Tuning a nanobody against a DUF192 domain-containing protein

A tryptophan on a strand near the N-terminus was the landmark of this site, offering a broad indole ring for a binder to pack against. The target was a DUF192 domain-containing protein from Acidimicrobiales, and the binder was a nanobody (VHH). All structures and binding outcomes here were computational estimates, and none was measured.

Target sequence: MALVPWLVRNGDVLASVETAATHRERRRGLIGRDPLDGVLRMRARSVHTFGMRVPIDVVTCVPTGASGYRVARVLTVVPRRVTRPSLTASVVFEAEAGSFRRWDVRAGDRLEVRGDD

Starting nanobody: EVQLVESGGGLVQPGGSLRLSCAASDYTFSIRITGWYRQAPGKGREFVAAIDRSGNTLYADSVKGRFTISRDNSKNTVYLQMNSLRAEDTAVYYCAASTYDSPKFSYWGQGTQVTVSS

This is the structural model for those sequences.
């Protein structure tokens, strides 16, 4: 039983959140991980997919408070790419390809991470 | 198609305990998140707790520390252990599931009544 934060939109529970807190974790992102049930959060202004075998979904966010975020971009990133760094979006959520589209996450959405103490 | 059946509701005194069960047709591959919601008379449906396939949990502030959600994959069942029950916990409790294909909870059980009364 793990106490982890969860990504929520307007009261809708979307996914559990794993945080890449160390420099190594942020560099690797989803590389070499078993399938992820939730989303991976990291402090980053861009992401790369060198080392990935499959596409991933990426949501870049501007922090809007202690636990709030505004979605700046929603992307599906194929392997062996790097995204353009953002001046304002400093947090990234990564997930299995298709996840954010299935959840209808769009630019401009307001997200909350609950349980982030 | 996912089918959910709740059980374990009943009448209990304040301070007592109940364990609710949510049996599902398949928790292994189609269900992403299982959650519990409740609805008291005259009120809207309120989130209670959720658990994902990895065992990560989320609780509403009103139940944190008193309720525990857990999962037994061998029985395709999710449980809600409710301790230190209070009158305000009185409600119909619903099990709900989100699948791989769903943006939110799309499958709901029939509900089980929990009544906390002296």
């Amino acid at each position: 039983m793990a106490l982890v934060p969860w990504l929520v939109r307007n009261g809708d529970v979307l996914a559990s959140v794993e945080t890449a807190a160390t420099h190594r974790e942020r560099r690797r992102g989803l590389i070499g991980r078993d399938p992820l049930d939730g989303v991976l959060r990291m402090r980053a202004r861009s992401v790369h997919t060198f080392g990935m075998r499959v596409p991933i979904d990426v949501v870049t966010c501007v922090p809007t408070g202690a636990s709030g975020y505004r979605v700046a971009r929603v992307l599906t990133v194929v392997p062996r790419r790097v995204t353009r760094p953002s001046l304002t979006a400093s947090v990234v959520f990564e997930a299995e390809a298709g996840s954010f589209r299935r959840w209808d996450v769009r630019a401009g959405d307001r997200l909350e991470v609950r349980g982030d103490d | 198609e996912v089918q959910l059946v709740e059980s374990g509701g009943g009448l209990v005194q304040p301070g007592g305990s109940l364990r609710l069960s949510c049996a599902a047709s398949d928790y292994t591959f189609s269900i992403r998140i299982t959650g519990w919601y409740r609805q008291a008379p005259g009120k809207g449906r309120e989130f209670v707790a959720a658990i994902d396939r990895s065992g990560n949990t989320l609780y509403a502030d009103s139940v944190k520390g008193r309720f525990t959600i857990s999962r037994d994959n061998s029985k395709n069942t999710v449980y809600l252990q409710m301790n230190s029950l209070r009158a305000e916990d009185t409600a119909v409790y619903y099990c709900a599931a989100s699948t791989y294909d769903s943006p939110k909870f799309s499958y709901w059980g029939q509900g089980t009544q929990v009544t906390v009364s002296s």

Numbering runs sequentially along each chain rather than following an antibody scheme. In the starting model, the tryptophan, target W6, was contacted by the binder's I33 in CDR1 and D52, N56, T57 and L58 in CDR2. Binder F47, in the framework, rested on target V13, while CDR3 reached the helical target residues R102 and W103. At each step, a script mutated the best design so far, called the reference, and the variant was compared with it.

Step 1. I33F/S54R left the nanobody a weaker binder in the prediction. I33 had packed against target W6, and S54 in CDR2 had hydrogen-bonded to target D37 through both backbone and side chain. The variant could not be placed reliably, so its contacts were unknown. Arginine near an aspartate looks attractive on paper, but both replacements added bulk, and either could have crowded the interface.

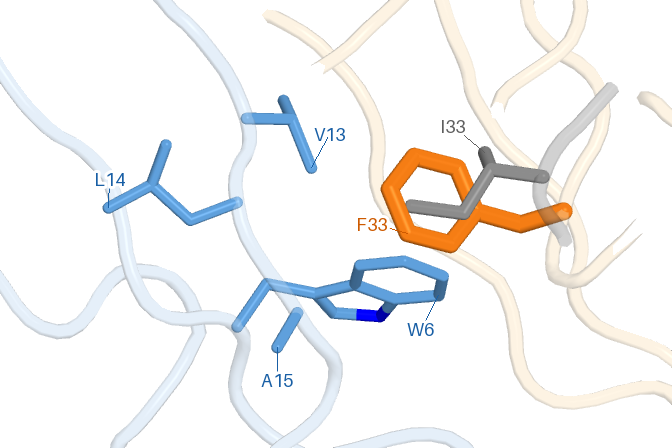
I33F near target W6, V13, L14 and A15, with the old side chain in gray, the new one in orange and the target's residues in blue. Here and below, any dashes link polar atoms that lie close in one sampled model; the text goes by what most predictions agree on, which may be fewer bonds.

Step 2. The pair R32K/N56D was predicted to underperform the reference by a wide margin. R32 in CDR1 had hydrogen-bonded to the backbone of target L14 and lain against W103. N56 had packed on target V4, W6 and S16, with a hydrogen bond to S16. No trustworthy pose emerged. Both swaps look conservative, yet lysine lacks arginine's flat guanidinium group, and aspartate brings a charge to a largely nonpolar spot. Either might have mattered.

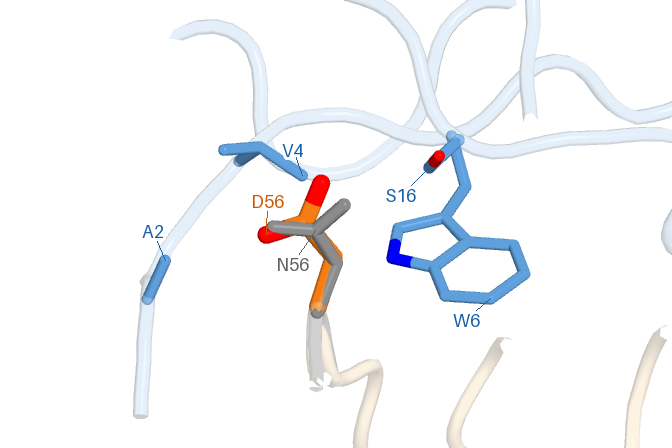
N56D near target A2, V4, W6 and S16, with the variant laid onto the earlier design's pose.

Step 3. In terms of predicted binding, S98K/Y100T in CDR3 was an improvement, and it became the reference. S98 had made no lasting contact, whereas K98 formed a salt bridge with target D12 and a hydrogen bond to the backbone of V13. T100 kept the backbone hydrogen bond that Y100 had made to target R102, although binder S54 lost its side-chain bond to D37. Lysine's reach and charge offered a plausible explanation, but the two mutations were not separated.

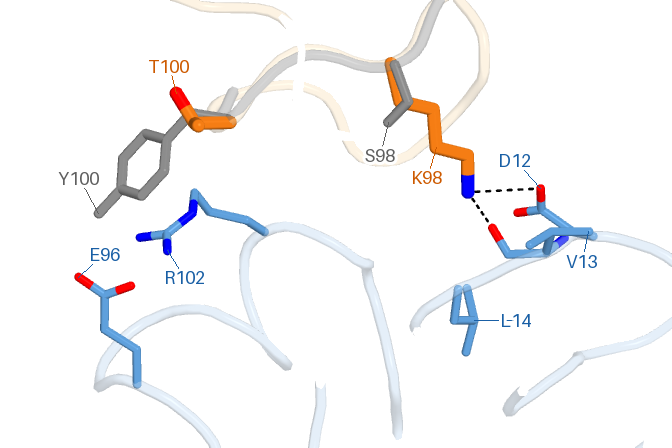
S98K/Y100T near target D12, V13, L14, E96 and R102.

Step 4. For the S54L/P103I variant, computed affinity declined. L54 no longer held the backbone hydrogen bond to target D37, and binder D52 also lost contact with that residue. In CDR3, I103 packed on target W103 just as proline had. The visible damage was therefore around D37, a poor partner for leucine, though removing proline may also have loosened CDR3.

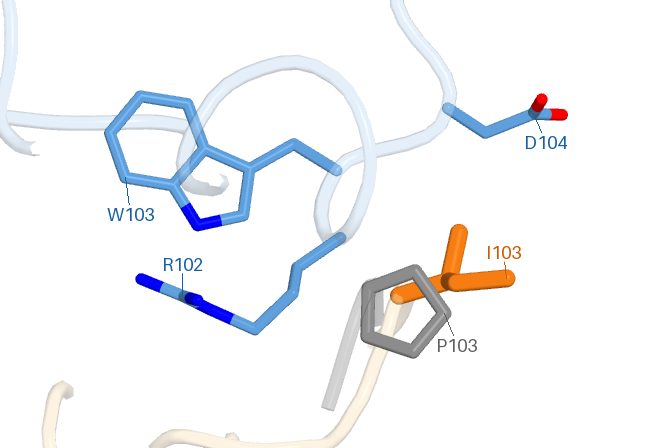
P103I near target R102, W103 and D104.

Step 5. L58V made the nanobody a stronger predicted binder and was carried forward. Valine packed against target W6 as leucine had, and the gains appeared elsewhere: binder I33 and F105 both now packed on target V13. The shorter side chain may have let the nanobody settle closer to the strands while keeping a nonpolar surface on the indole.

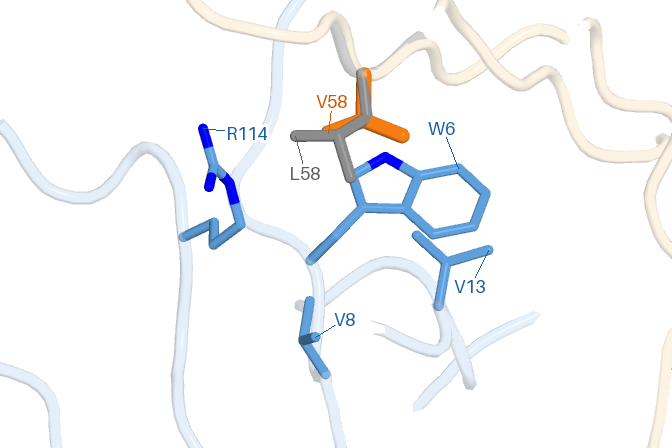
L58V near target W6, V8, V13 and R114.

Step 6. Set against the reference, D101Y/F105Y in CDR3 was predicted to fall far short. D101 had only grazed target R102, and F105 had packed on V13. Neither tyrosine made a steady contact, and binder K98 lost its hydrogen bond to the V13 backbone. A hydroxyl may have been unwelcome beside that valine, but the loss of negative charge at position 101 could also have contributed.

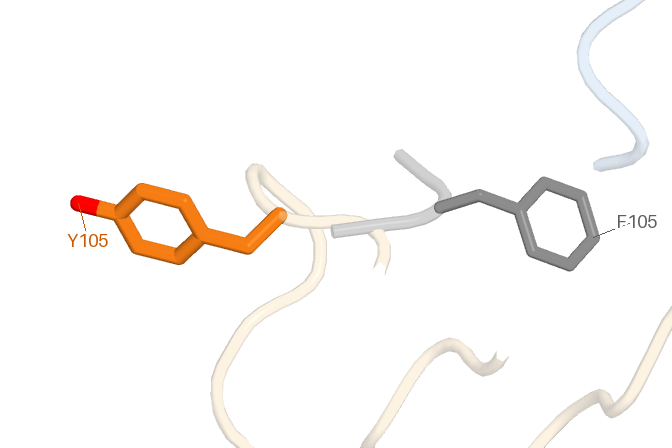
F105Y, with the old binder laid onto the new pose and no target residue close enough to be drawn.

Step 7. R32W/S54R was a large setback for modelled binding. The arginine that had linked target L14 and W103 was gone, and a long side chain replaced the serine whose backbone bonded to D37. The model found no convincing arrangement. Tryptophan could in principle stack on W103 but would struggle to reproduce arginine's reach to the backbone. Both mutations remained suspects.

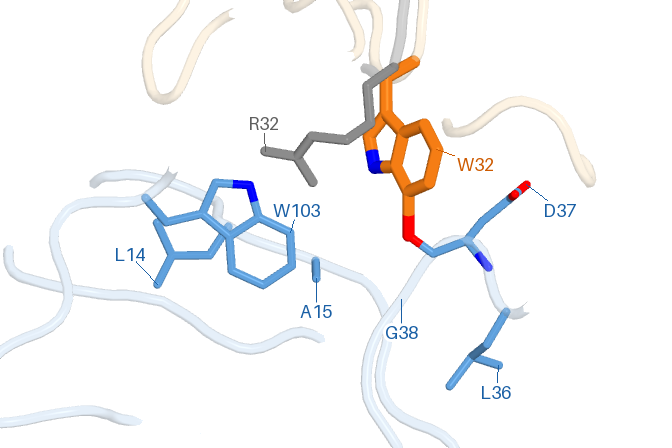
R32W near target L14, A15, L36, D37, G38 and W103.

Step 8. With D101K, predicted affinity dropped. Lysine, like aspartate, only brushed target R102, while binder I33 lost its packing on V13. The direct contacts explained little. Still, charges act over a distance, and a negative residue probably suited the neighborhood of R102 better, which would also fit the D101Y variant in step 6.

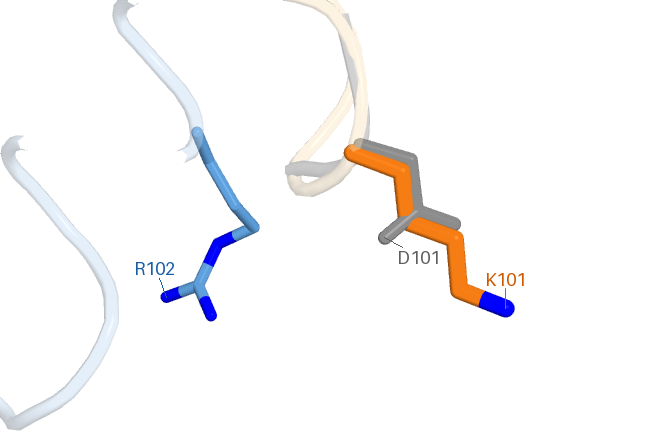
D101K near target R102.

Step 9. R32I/V58A gave a much weaker binder in the calculations, with no dependable pose. Isoleucine could not supply R32's side-chain hydrogen bond to target L14, and alanine offered less surface than V58 to cover W6. Shortening position 58 had helped once, but with R32 also replaced, this step could not show whether further trimming was harmful.

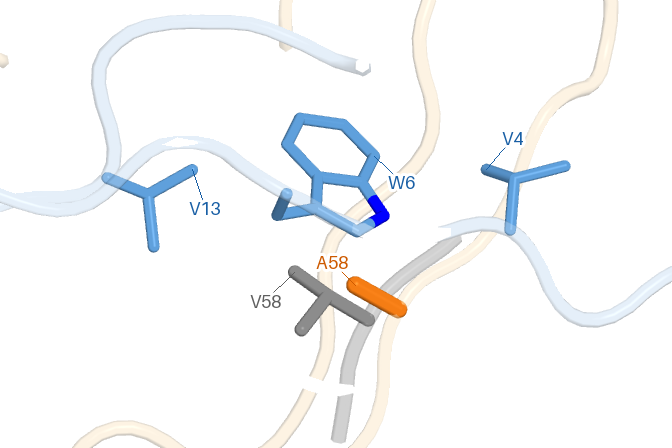
V58A near target V4, W6 and V13.

Step 10. The combination V58W/D101Y was predicted to trail the reference badly. V58 had sat against target W6, and D101 at the fringe of R102. The variant's placement was too uncertain to read contacts from. A second indole may have been too large where valine had beaten leucine, although D101Y clouded that interpretation.

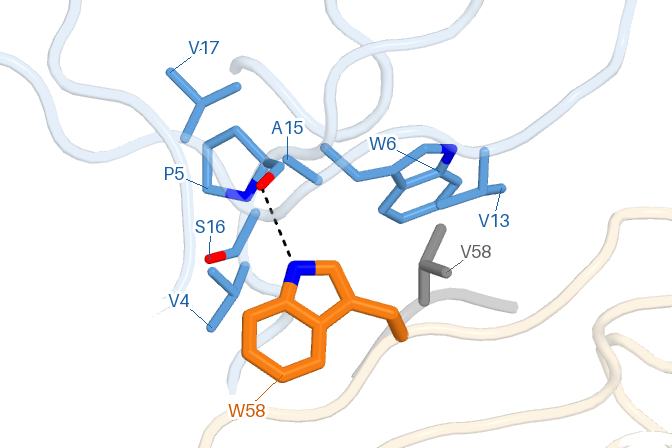
V58W near target V4, P5, W6, V13, A15, S16 and V17.

Step 11. For predicted binding, A50W in CDR2 was a major loss. Alanine had made only glancing contact with target W6 and V13. Tryptophan packed on both and on V8, and binder K98 gained packing on V13, but framework F47 lost its own contact there. The ring probably acted as a wedge, adding local contacts at the expense of the overall fit.

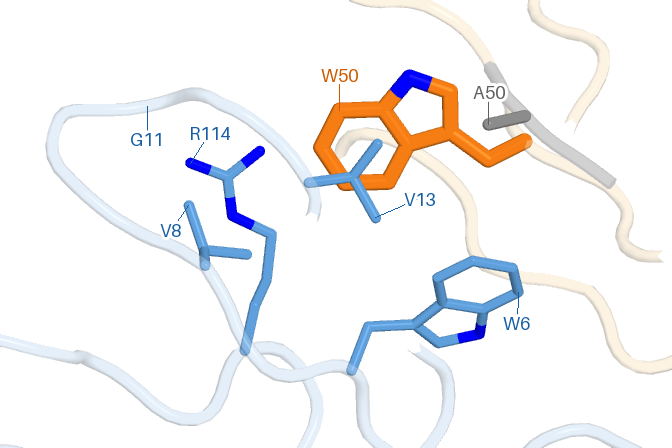
A50W near target W6, V8, G11, V13 and R114.

Step 12. For T57S/T100A, computed affinity fell sharply. S57 kept threonine's hydrogen bonds to target A2 and W6, and A100 kept the backbone bond to R102. However, binder R32 left target L14 and W103, forming a salt bridge with E96 and approaching the like-charged R102. Binder I33 also lost V13. The new salt bridge apparently did not compensate, and the contacts did not reveal which mutation caused the shift.

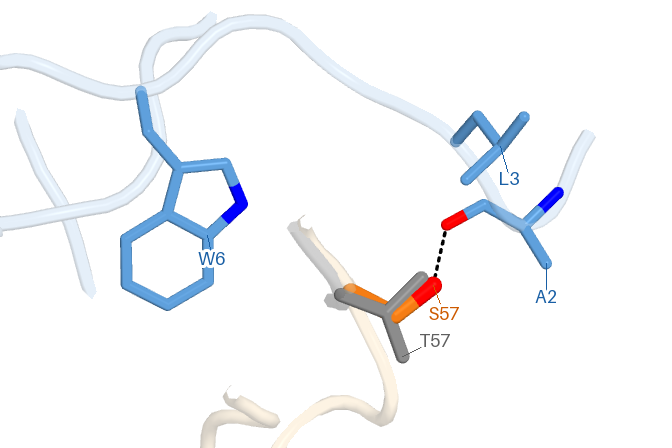
T57S near target A2, L3 and W6.

Step 13. R53V/G55L in CDR2 left the nanobody a far weaker predicted binder. R53 had engaged target D37 through a salt bridge, packing and a backbone hydrogen bond, while G55 had skimmed M1 and A2. No reliable complex was obtained. Valine removed the complementary charge, and leucine may have strained or crowded a turn suited to glycine.

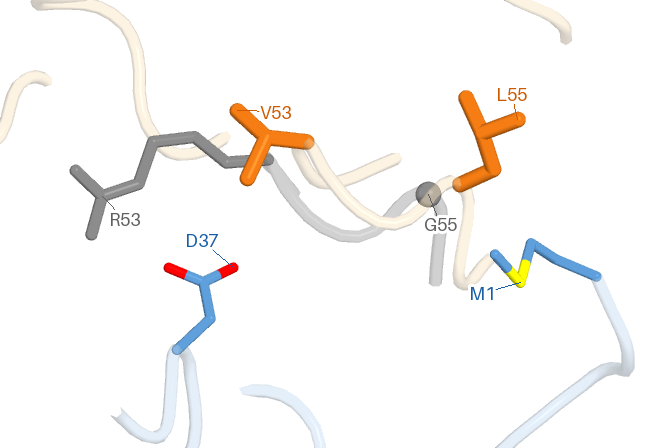
R53V/G55L near target M1 and D37.

Step 14. On its own, F105L was predicted to perform far below the reference. Phenylalanine had packed on target V13, whereas leucine had no consistent partner. Together with the tyrosine in step 6, this suggested that the position needed the reach and shape of a plain aromatic ring, with hydrophobicity alone being insufficient.

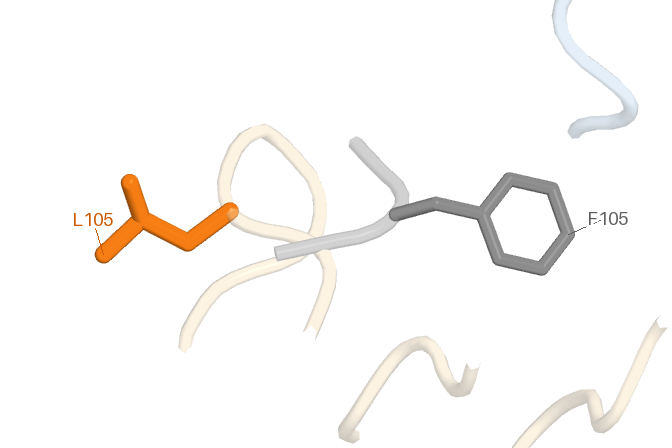
F105L, with the old binder laid onto the new pose and no target residue within drawing range.

Step 15. In modelled binding, A50V was a move backward. Valine turned alanine's light touch on target W6 and V13 into packing, and binder V58 gained contact with R114, but I33 lost V13. The penalty was smaller than for tryptophan, consistent with a tight space in which extra bulk displaced neighboring contacts.

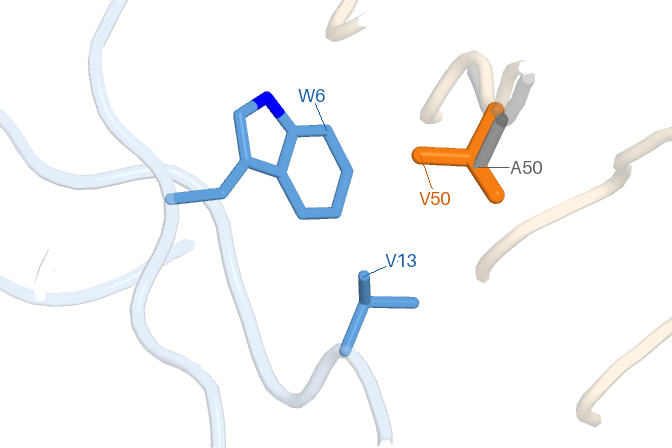
A50V near target W6 and V13.

Step 16. With R32Y alone, expected affinity declined steeply, and the nanobody had no well-defined pose. This isolated the importance of R32, since earlier replacements had all come with a second mutation. Tyrosine can stack and donate a hydrogen bond, but apparently not with the geometry that let arginine span the target's L14 backbone and W103 ring.

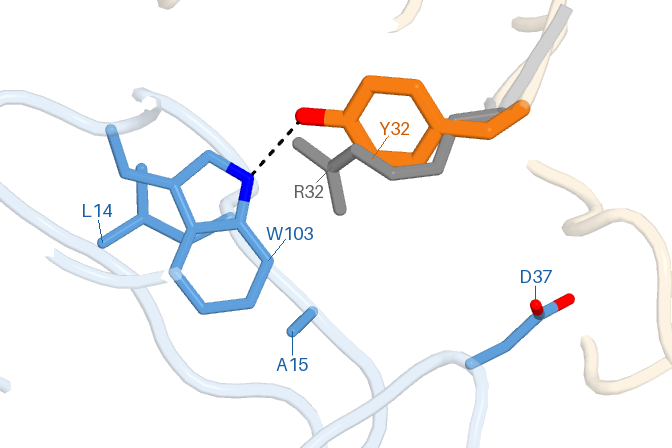
R32Y near target L14, A15, D37 and W103.

Step 17. D52I/K98S produced a much poorer binder in the prediction. D52 had packed on target W6 and D37 and hydrogen-bonded to S16, despite sharing D37's charge. Returning position 98 to serine removed the lysine that had bonded to D12 and V13. With polar links removed from two loops and no credible pose, the blame could not be divided.

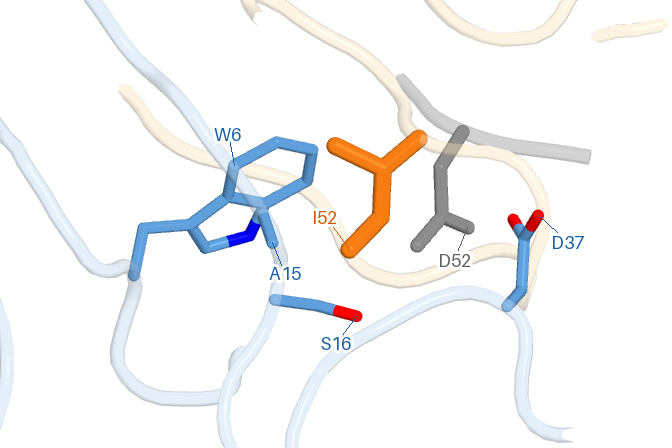
D52I near target W6, A15, S16 and D37, with the variant laid onto the earlier design's pose.

Step 18. T57A/Y59V in CDR2 was predicted to outperform the reference and replaced it. A57 gave up threonine's side-chain hydrogen bond to target A2, kept the backbone bonds to A2 and W6, and added one to V4. V59 packed on target L3 as tyrosine had. Binder I51 and framework R71 gained packing on target M1, and V58 on R114. Smaller side chains may have let the target's N-terminus lie closer along CDR2, though neither mutation was tested alone.

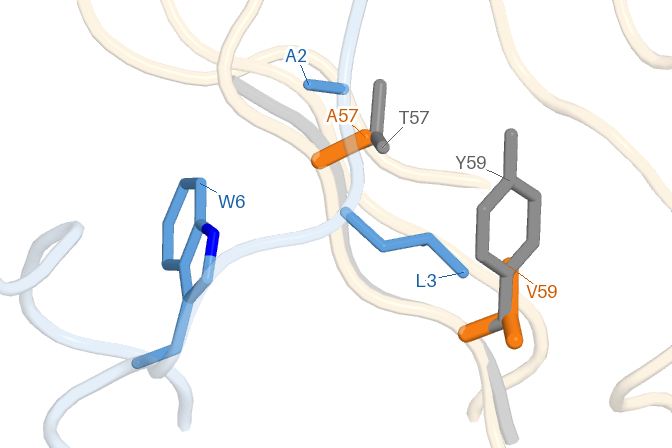
T57A/Y59V near target A2, L3 and W6.

Step 19. By itself, D52I was a severe loss in predicted binding, and again no pose could be trusted. Isoleucine removed the like-charge pairing with target D37, but it also removed the group that hydrogen-bonded to S16. That bond, or aspartate's fit beside W6, seemingly outweighed any repulsion. This mutation could have been enough to explain step 17.

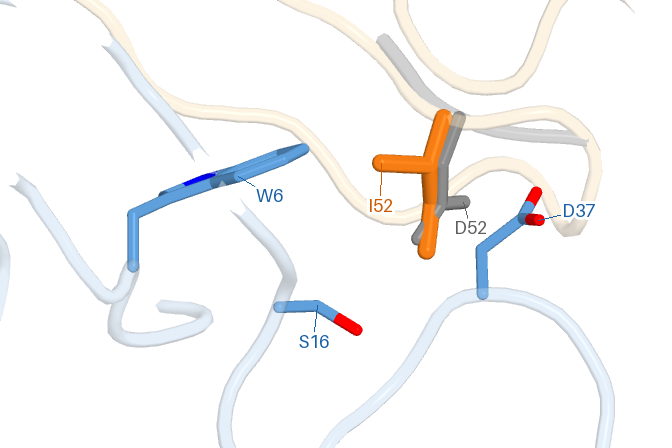
D52I near target W6, S16 and D37.

The best design was the one from step 18, carrying T57A/L58V/Y59V/S98K/Y100T. It was predicted to bind far better than the starting nanobody, and its interface was modelled with confidence.

Final nanobody: EVQLVESGGGLVQPGGSLRLSCAASDYTFSIRITGWYRQAPGKGREFVAAIDRSGNAVVADSVKGRFTISRDNSKNTVYLQMNSLRAEDTAVYYCAAKTTDSPKFSYWGQGTQVTVSS

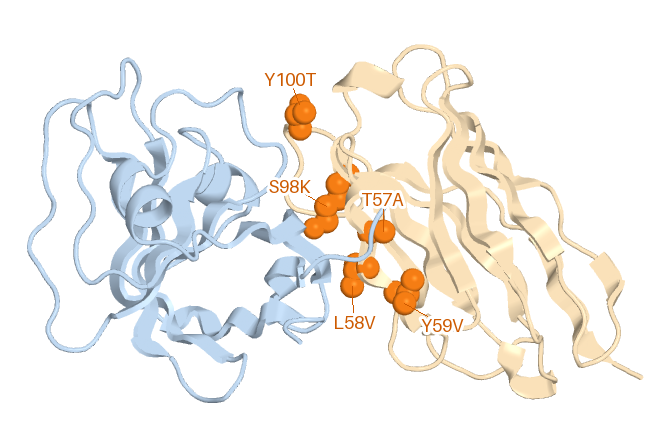
The whole final complex, with the target in pale blue, the binder in pale orange and the side chains that differ from the start as orange spheres.

For this target, the predictions favored a close, compact fit along the N-terminus and strands. That meant binder backbone at positions 55 and 57 hydrogen-bonding to the target's A2 to W6 stretch, with alanine at 57 and valine at 59 as a pair. Target W6 was best covered by modest nonpolar side chains, I33 and V58, and target V13 by the rings of F47 and F105. Position 50 did best as alanine.

Around that patch, the predictions favored specific polar partners. Binder R32, spanning target L14 and W103, and D52, bonding to S16, had the clearest support from single mutations, followed by D101 near R102. The best design also placed K98 against target D12, R53 against D37 and N56 against S16, although their separate contributions were not established. The things to avoid were extra bulk beside W6, a positive charge at position 101, leucine in place of the ring at 105, and replacing a hydrogen-bonding residue merely because its charge looked unfavorable.